The target is a RelE/ParE family toxin from a type II toxin-antitoxin system of Flavobacteriaceae. Its binding site is a largely helical surface with an adjoining strand and loop.

Target sequence: MVEVVWRKLALKQLNEAYTFIKKDSLPAAEKVRDEIFDKAEALKLNPEIYPIDKYRKDNDGSVRAFEVYHYRIAYQITKSQIRILIVRHSKREPFKY

The starting design is an 84-residue minibinder: MKKVEKILDRLFRMFASAGDDDDEDEDYDEIINSILNNVEEELKNEFGKDYKEVMIKILKELIEEMPDYPGIEVFKEFLKKLES

Structure prediction before any mutation:
């Protein structure tokens, strides 16, 4: 059974995204956080639903990404896990990770 | 209570998957505290002055369901502050 796990960095970034949005709207912050979380958890049902992450250097096809609102969520499919790697604002995406 | 149940389910899934990984130098205690502070603020907005009882119940449930969780002392410290 493939399980979804969150890297410590990804948890930190999700919480930072929530905190940033909350400054303007608590309901919006909750909605974005919940949608990111729910979509990440649903990956266990269809890990390859989203396209391969083109920003990941030397990607062997195991790292994919989706977007919610203006956040990019990258994840890696392994034999036993779906590892949530980053949650970053799309305009701040590094050219390598 | 549907909102409380959703919050608790999210926290269980986020923290249950947590553990040592390849993210060096991340202060997991600080990350846990930041998440709990945000939950406290959510509960204040939803329940007003009654928020403490809800937060205490959430923390007790996390401690009961994950007794070997590496960050459990953070839950216990937060709980102690709310109950003091």
């Amino acid at each position: 059974m493939v399980e979804v796990v969150w890297r410590k960095l990804a948890l930190k970034q999700l919480n930072e995204a929530y905190t940033f949005i909350k400054k303007d709207s608590l309901p919006a912050a909750e909605k974005v956080r919940d949608e990111i979380f729910d979509k990440a958890e649903a990956l266990k049902l269809n890990p390859e639903i989203y396209p391969i992450d083109k920003y990941r250097k030397d990607n062997d096809g195991s790292v994919r990404a989706f977007e919610v609102y203006h956040y990019r969520i990258a994840y890696q499919i392994t034999k036993s896990q779906i590892r949530i790697l980053i949650v970053r604002h799309s305009k701040r995406e590094p050219f390598k990770y | 209570m549907k909102k409380v149940e959703k919050i608790l389910d999210r926290l269980f899934r986020m923290f249950a998957s947590a553990g040592d990984d390849d993210d060096e130098d991340e202060d997991y205690d600080e990350i846990i505290n930041s998440i709990l502070n945000n939950v406290e603020e959510e509960l204040k907005n939803e329940f007003g002055k009654d928020y403490k009882e809800v937060m205490i119940k959430i923390l007790k449930e996390l401690i009961e369901e994950m007794p070997d969780y590496p960050g459990i002392e953070v839950f216990k410290e937060f709980l102690k502050k709310l109950e003091s």

Each effect described here reflects how a model rates a predicted interface, so structures and outcomes alike are computed, not measured. All edits are to the binder, and each mutant is made from and compared with the current lead, the best design so far.

## Mutant 1: I35V

In helix 2, binder I35 rests against target N15. What does trimming it to valine do?

I35V is predicted to bind better and becomes the current lead. V35 still touches target N15, while binder M14 gains target W6 and binder F15 gains target L11. The smaller side chain may let helix 1 settle closer.

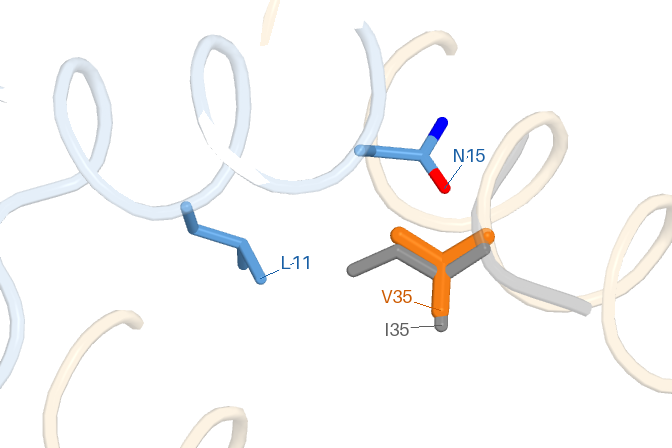
I35V near target L11 and N15, with the old side chain gray, the new one orange and target residues blue. Only one of the repeated predictions is pictured each time, with dashes for its possible hydrogen bonds; only those that persist from model to model count as bonds in the text.

## Mutant 2: F15T, I31R

Binder F15 in helix 1 touches target L11, and binder I31 in helix 2 touches target K8, L11 and K12. How do threonine and arginine fare here?

The calculation strongly disfavors the pair and finds no reliable pose. Lost hydrophobic cover on target L11, or a positive charge beside two lysines, could be responsible.

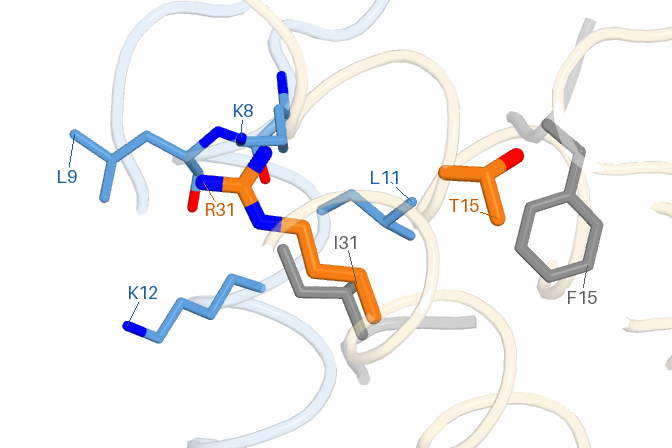
I31R and F15T laid onto the current lead's pose, with target K8, L9, L11 and K12.

## Mutant 3: N38A

In helix 2, binder N38 hydrogen-bonds to target N15, T19 and K22 and lies against target Y18. What happens with alanine?

N38A is predicted to weaken binding greatly, and the binder cannot be placed with confidence. Alanine's side chain forms no hydrogen bonds, which suggests that this polar network anchors helix 2.

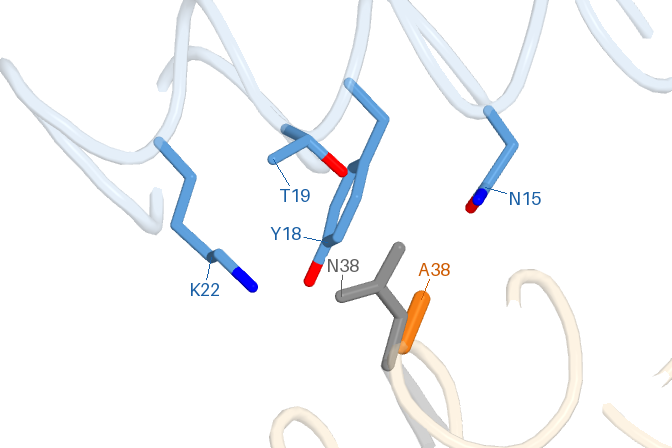
N38A with target N15, Y18, T19 and K22.

## Mutant 4: F15H

Binder F15 leans on target L11. What follows from swapping its ring for histidine's?

The mutant underperforms badly in silico. H15 instead meets target V5 and forms a backbone hydrogen bond with target W6, while binder M14 loses target W6 and L14. A polar ring probably suits the leucine poorly, shifting helix 1.

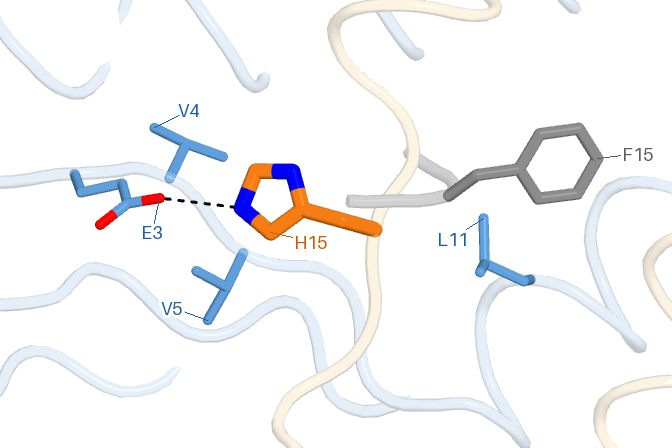
F15H with target E3, V4, V5 and L11.

## Mutant 5: R10K, D21T, E41T

Binder R10 in helix 1 lies against target R33 and F37. Binder D21 (loop) and E41 (helix 2) form salt bridges with target R83 and K22, respectively. What do these edits do together?

Predicted binding is far worse. K10 pairs with target D34, the threonines only graze the former partners, and binder M14 and F15 lose hydrophobic contacts. The broken salt bridges may contribute, but no edit is isolated here.

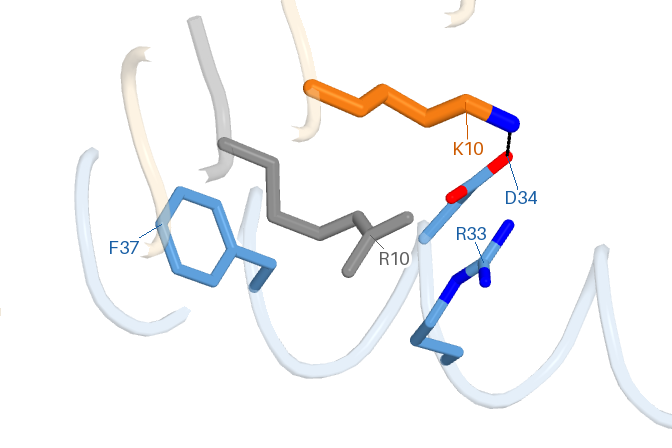
R10K with target R33, D34 and F37.

## Mutant 6: S17N

Binder S17 in helix 1 touches target V5 and hydrogen-bonds to the backbone of target W6. How does asparagine compare?

S17N is disfavored by the calculation. It keeps target V5 but loses the hydrogen bond, probably because the longer amide cannot sit where the hydroxyl does.

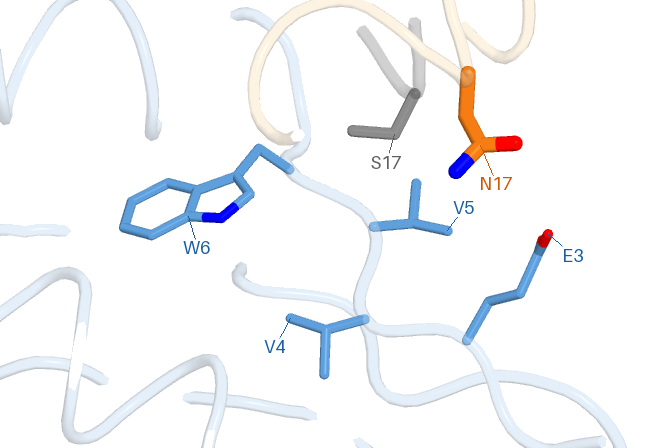
S17N with target E3, V4, V5 and W6.

## Mutant 7: D9E, M14F, Y28F

In helix 1, binder D9 grazes target F37, and binder M14 nestles among target W6, L11, L14 and F37. Binder Y28 in helix 2 touches target K8. How does this combination fare?

It is predicted to bind much worse. E9 and F28 keep the old contacts, but F14 misses target W6, binder F15 loses target L11, and binder I31 loses target K8. A rigid ring may fit the hydrophobic patch poorly, though the other edits could contribute.

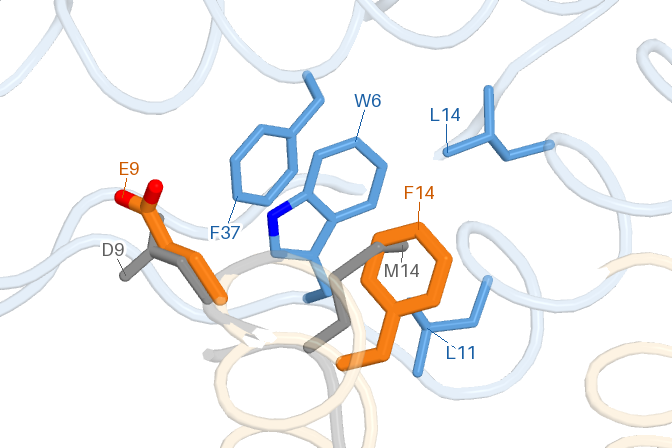
M14F and D9E with target W6, L11, L14 and F37.

## Mutant 8: S17M, A18I, N45M

Binder S17 contacts target V5 and W6, and its neighbor A18 brushes target W6 and L11. Binder N45 in helix 2 touches target L26. What do larger nonpolar residues bring?

The calculation disfavors them heavily. M17 meets target W6 and F37, hydrogen-bonding only through its backbone. I18 touches target L11 and M45 keeps target L26, but binder M14 loses target W6 and L14. Added bulk beside the strand may displace helix 1.

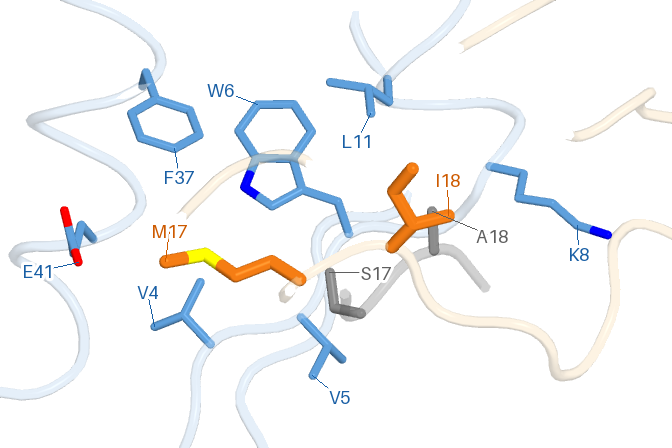
S17M and A18I with target V5, W6, L11 and F37.

## Mutant 9: D25E, E42R

Binder D25 in the loop has no consistent partner. Binder E42 in helix 2 sits against the like-charged target E30 and forms a salt bridge with target R33. What results from lengthening one acid and reversing the other's charge?

The pair is predicted to weaken binding sharply, and no dependable pose emerges. Arginine could complement target E30, but repelling target R33 plausibly costs more. A role for D25E cannot be excluded.

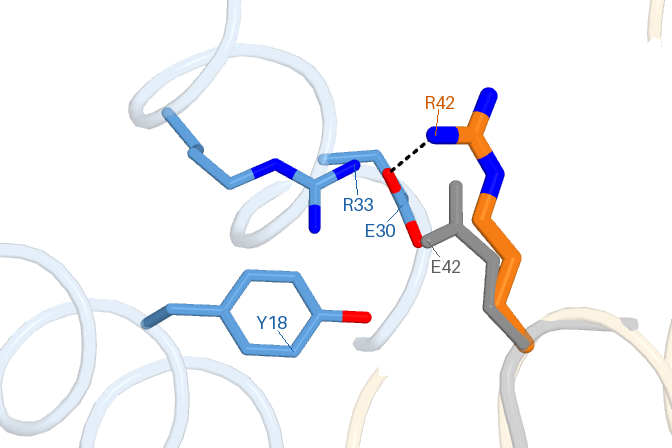
E42R with target Y18, E30 and R33.

## Mutant 10: R10V

Binder R10 touches target F37 and the like-charged target R33. What does a short, neutral valine do?

R10V underperforms in silico. It keeps target F37 but no longer reaches R33, while binder M14 loses target W6 and binder F15 loses target L11. Lost reach seems to outweigh any relief from repulsion.

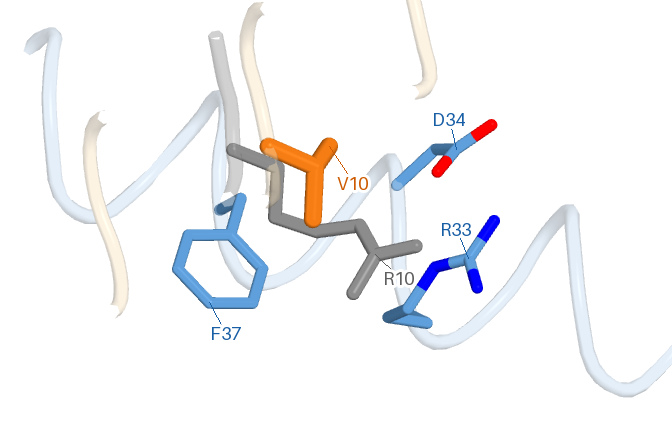
R10V with target R33, D34 and F37.

## Mutant 11: K6N, S34T

Binder K6 in helix 1 skims target D34 and D38, and binder S34 in helix 2 hydrogen-bonds to target N15. How do asparagine and threonine compare?

This mutant is predicted to bind far worse, and its placement is uncertain. Removing a positive charge near two acids may hurt, or threonine's methyl may crowd target N15. The two effects cannot be separated.

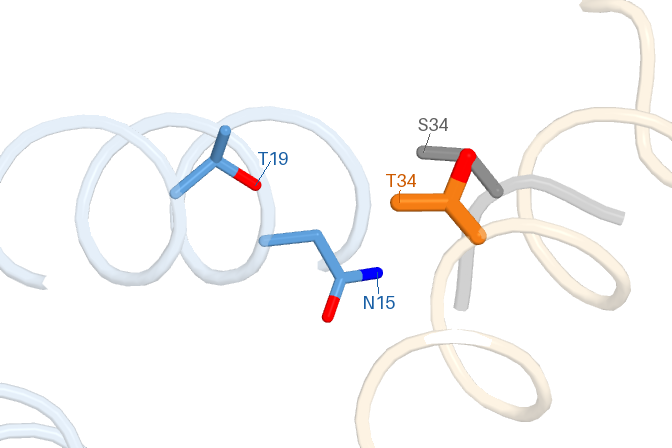
S34T with target N15 and T19.

## Mutant 12: R13P

In helix 1, binder R13 lies on target F37 and forms a salt bridge with target E41. What is the effect of proline?

The calculation strongly disfavors it. P13 still touches target F37, but its salt bridge is gone, as is the one from binder K3 to target E30. Proline lacks both the charge and a backbone NH, so it probably also distorts the helix.

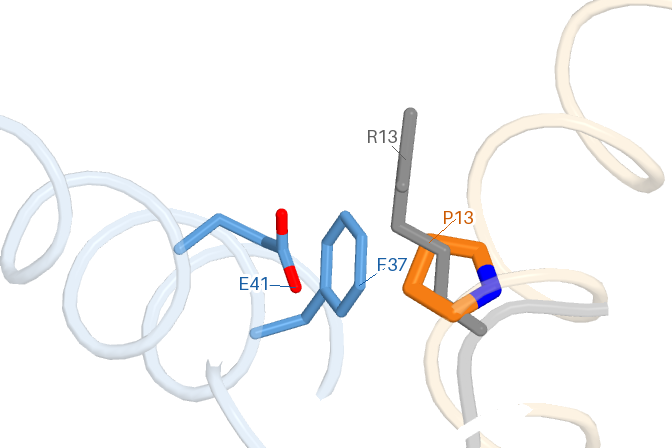
R13P with target F37 and E41.

## Mutant 13: D21H, I31F

Binder D21 pairs with target R83, and binder I31 rests on target K8, L11 and K12. What happens when both become rings?

The mutant underperforms by a wide margin in silico. H21 finds no stable partner, F31 loses target K8, and binder M14 and F15 shed hydrophobic contacts. Either the missing salt bridge or the bulkier F31 could unsettle the interface.

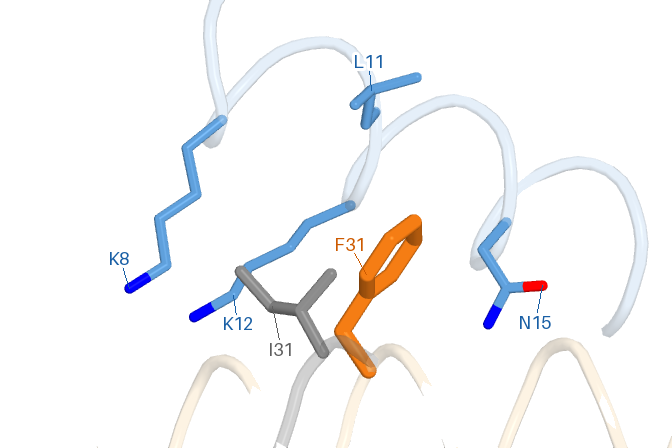
I31F with target K8, L11, K12 and N15.

## Mutant 14: R10K

Binder R10 lies along target R33 and F37. How does lysine fare as the only edit?

Predicted binding weakens greatly, with no trustworthy pose. Positive charge alone is evidently insufficient. Lysine may keep the repulsion from target R33 while lacking arginine's flat packing surface, though the contacts do not explain so large an effect.

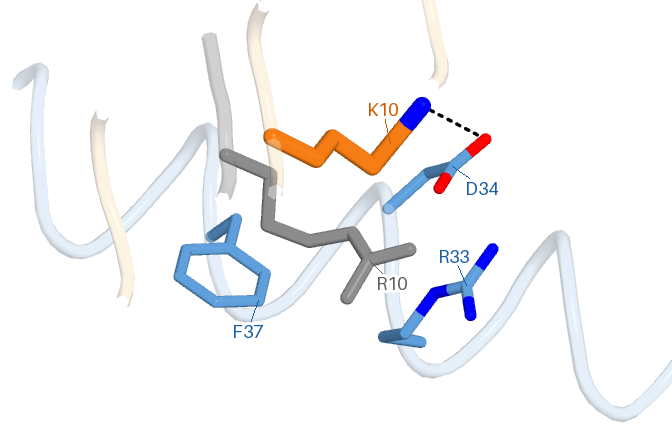
R10K with target R33, D34 and F37.

## Mutant 15: R10M, S17T, N45Y

Binder R10 touches target R33 and F37, binder S17 contacts target V5 and W6, and binder N45 meets target L26. What do methionine, threonine and tyrosine do together?

The calculation favors this mutant, which becomes the current lead. M10 keeps both contacts without the like charge, T17 preserves the hydrogen bond to target W6, and Y45 spans target L26 and P27. Binder A18 gains a backbone hydrogen bond with target W6, and binder K6 a salt bridge with target D38. Methionine offers reach that valine lacks, and threonine retains a hydroxyl, but no single edit can be credited.

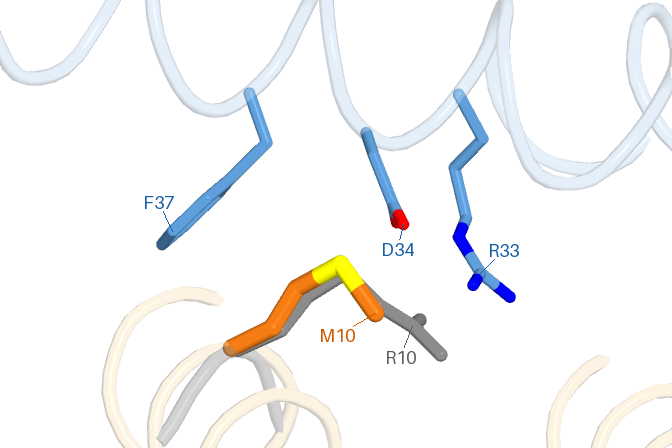
R10M with target R33, D34 and F37.

## Mutant 16: N38F, E41L, Y45L

Binder N38 hydrogen-bonds to target N15, T19 and K22. Binder E41 pairs with target K22, and binder Y45 covers target L26 and P27. How does a more hydrophobic helix 2 fare?

It is predicted to bind much worse and has no convincing pose. As with N38A, losing the polar network is a likely cause, although the other edits may add to it.

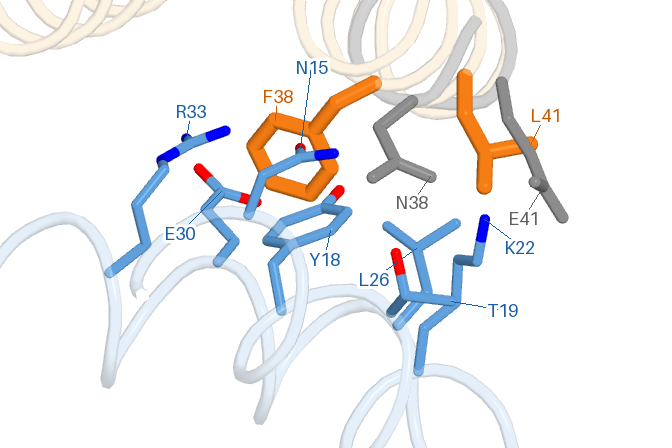
N38F and E41L laid onto the current lead's pose, with target N15, Y18, T19, K22 and L26.

## Mutant 17: M14L, Y28F

Binder M14 sits among target W6, L11, L14 and F37, and binder Y28 touches target K8. What comes of leucine and phenylalanine?

The pair outperforms the current lead in silico and is kept. Both residues retain their partners, while binder R13 gains a hydrogen bond to the backbone of target V4 and binder A18 reaches target L11. Y28F also appears in mutant 7, which hints that leucine fits position 14 better than phenylalanine, although those mutants differ elsewhere too.

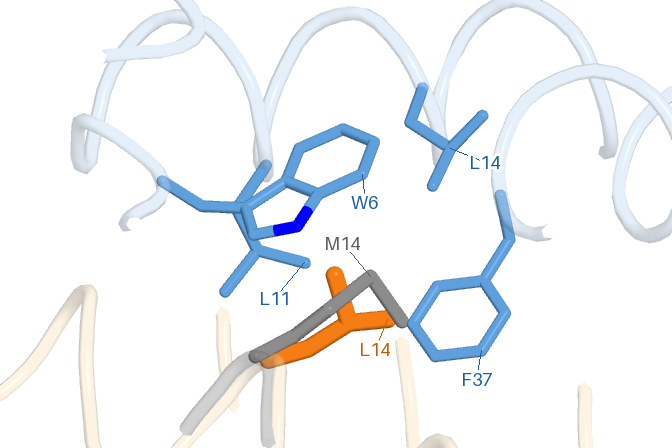
M14L with target W6, L11, L14 and F37.

## What this target wants

Mutant 17 is the best design overall. It carries R10M, M14L, S17T, Y28F, I35V and N45Y, has a confidently modelled interface, and is predicted to bind far better than the start.

Final sequence: MKKVEKILDMLFRLFATAGDDDDEDEDFDEIINSVLNNVEEELKYEFGKDYKEVMIKILKELIEEMPDYPGIEVFKEFLKKLES

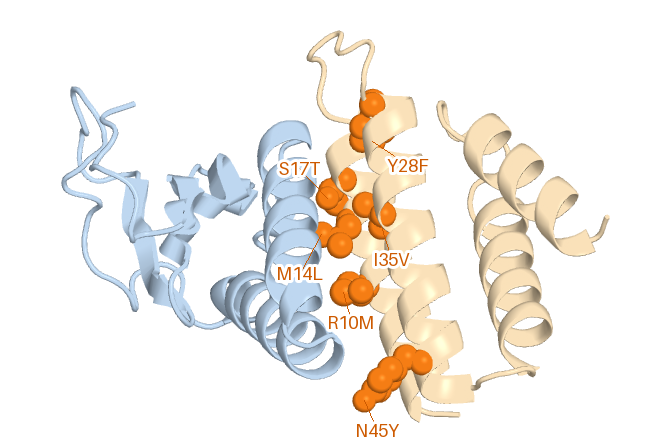
The final complex, with the target pale blue, the binder pale orange and side chains that differ from the start as orange spheres.

The predictions favor a closely fitted hydrophobic center, with binder L14 among target W6, L11, L14 and F37, and binder F15 and I31 on target L11. Nearby, they favor valine over isoleucine at binder position 35. The best design also has a long, neutral methionine at 10, phenylalanine at 28 and tyrosine at 45, each tested only in combination.

Around that center, the predictions favor specific polar groups: a small hydroxyl side chain at binder 17 for the backbone of target W6, asparagine at binder 38 for target N15, T19 and K22, and arginine at binder 13 for target E41. Combined edits give weaker support for keeping binder K6, D21, S34, E41 and E42.

The calculation disfavors proline at binder 13, lysine or valine at 10, polar replacements at 15 and nonpolar ones at 38. Mutants that add much bulk at binder 14, 17, 18 or 31 are also predicted to bind worse, so fit appears to matter more than size.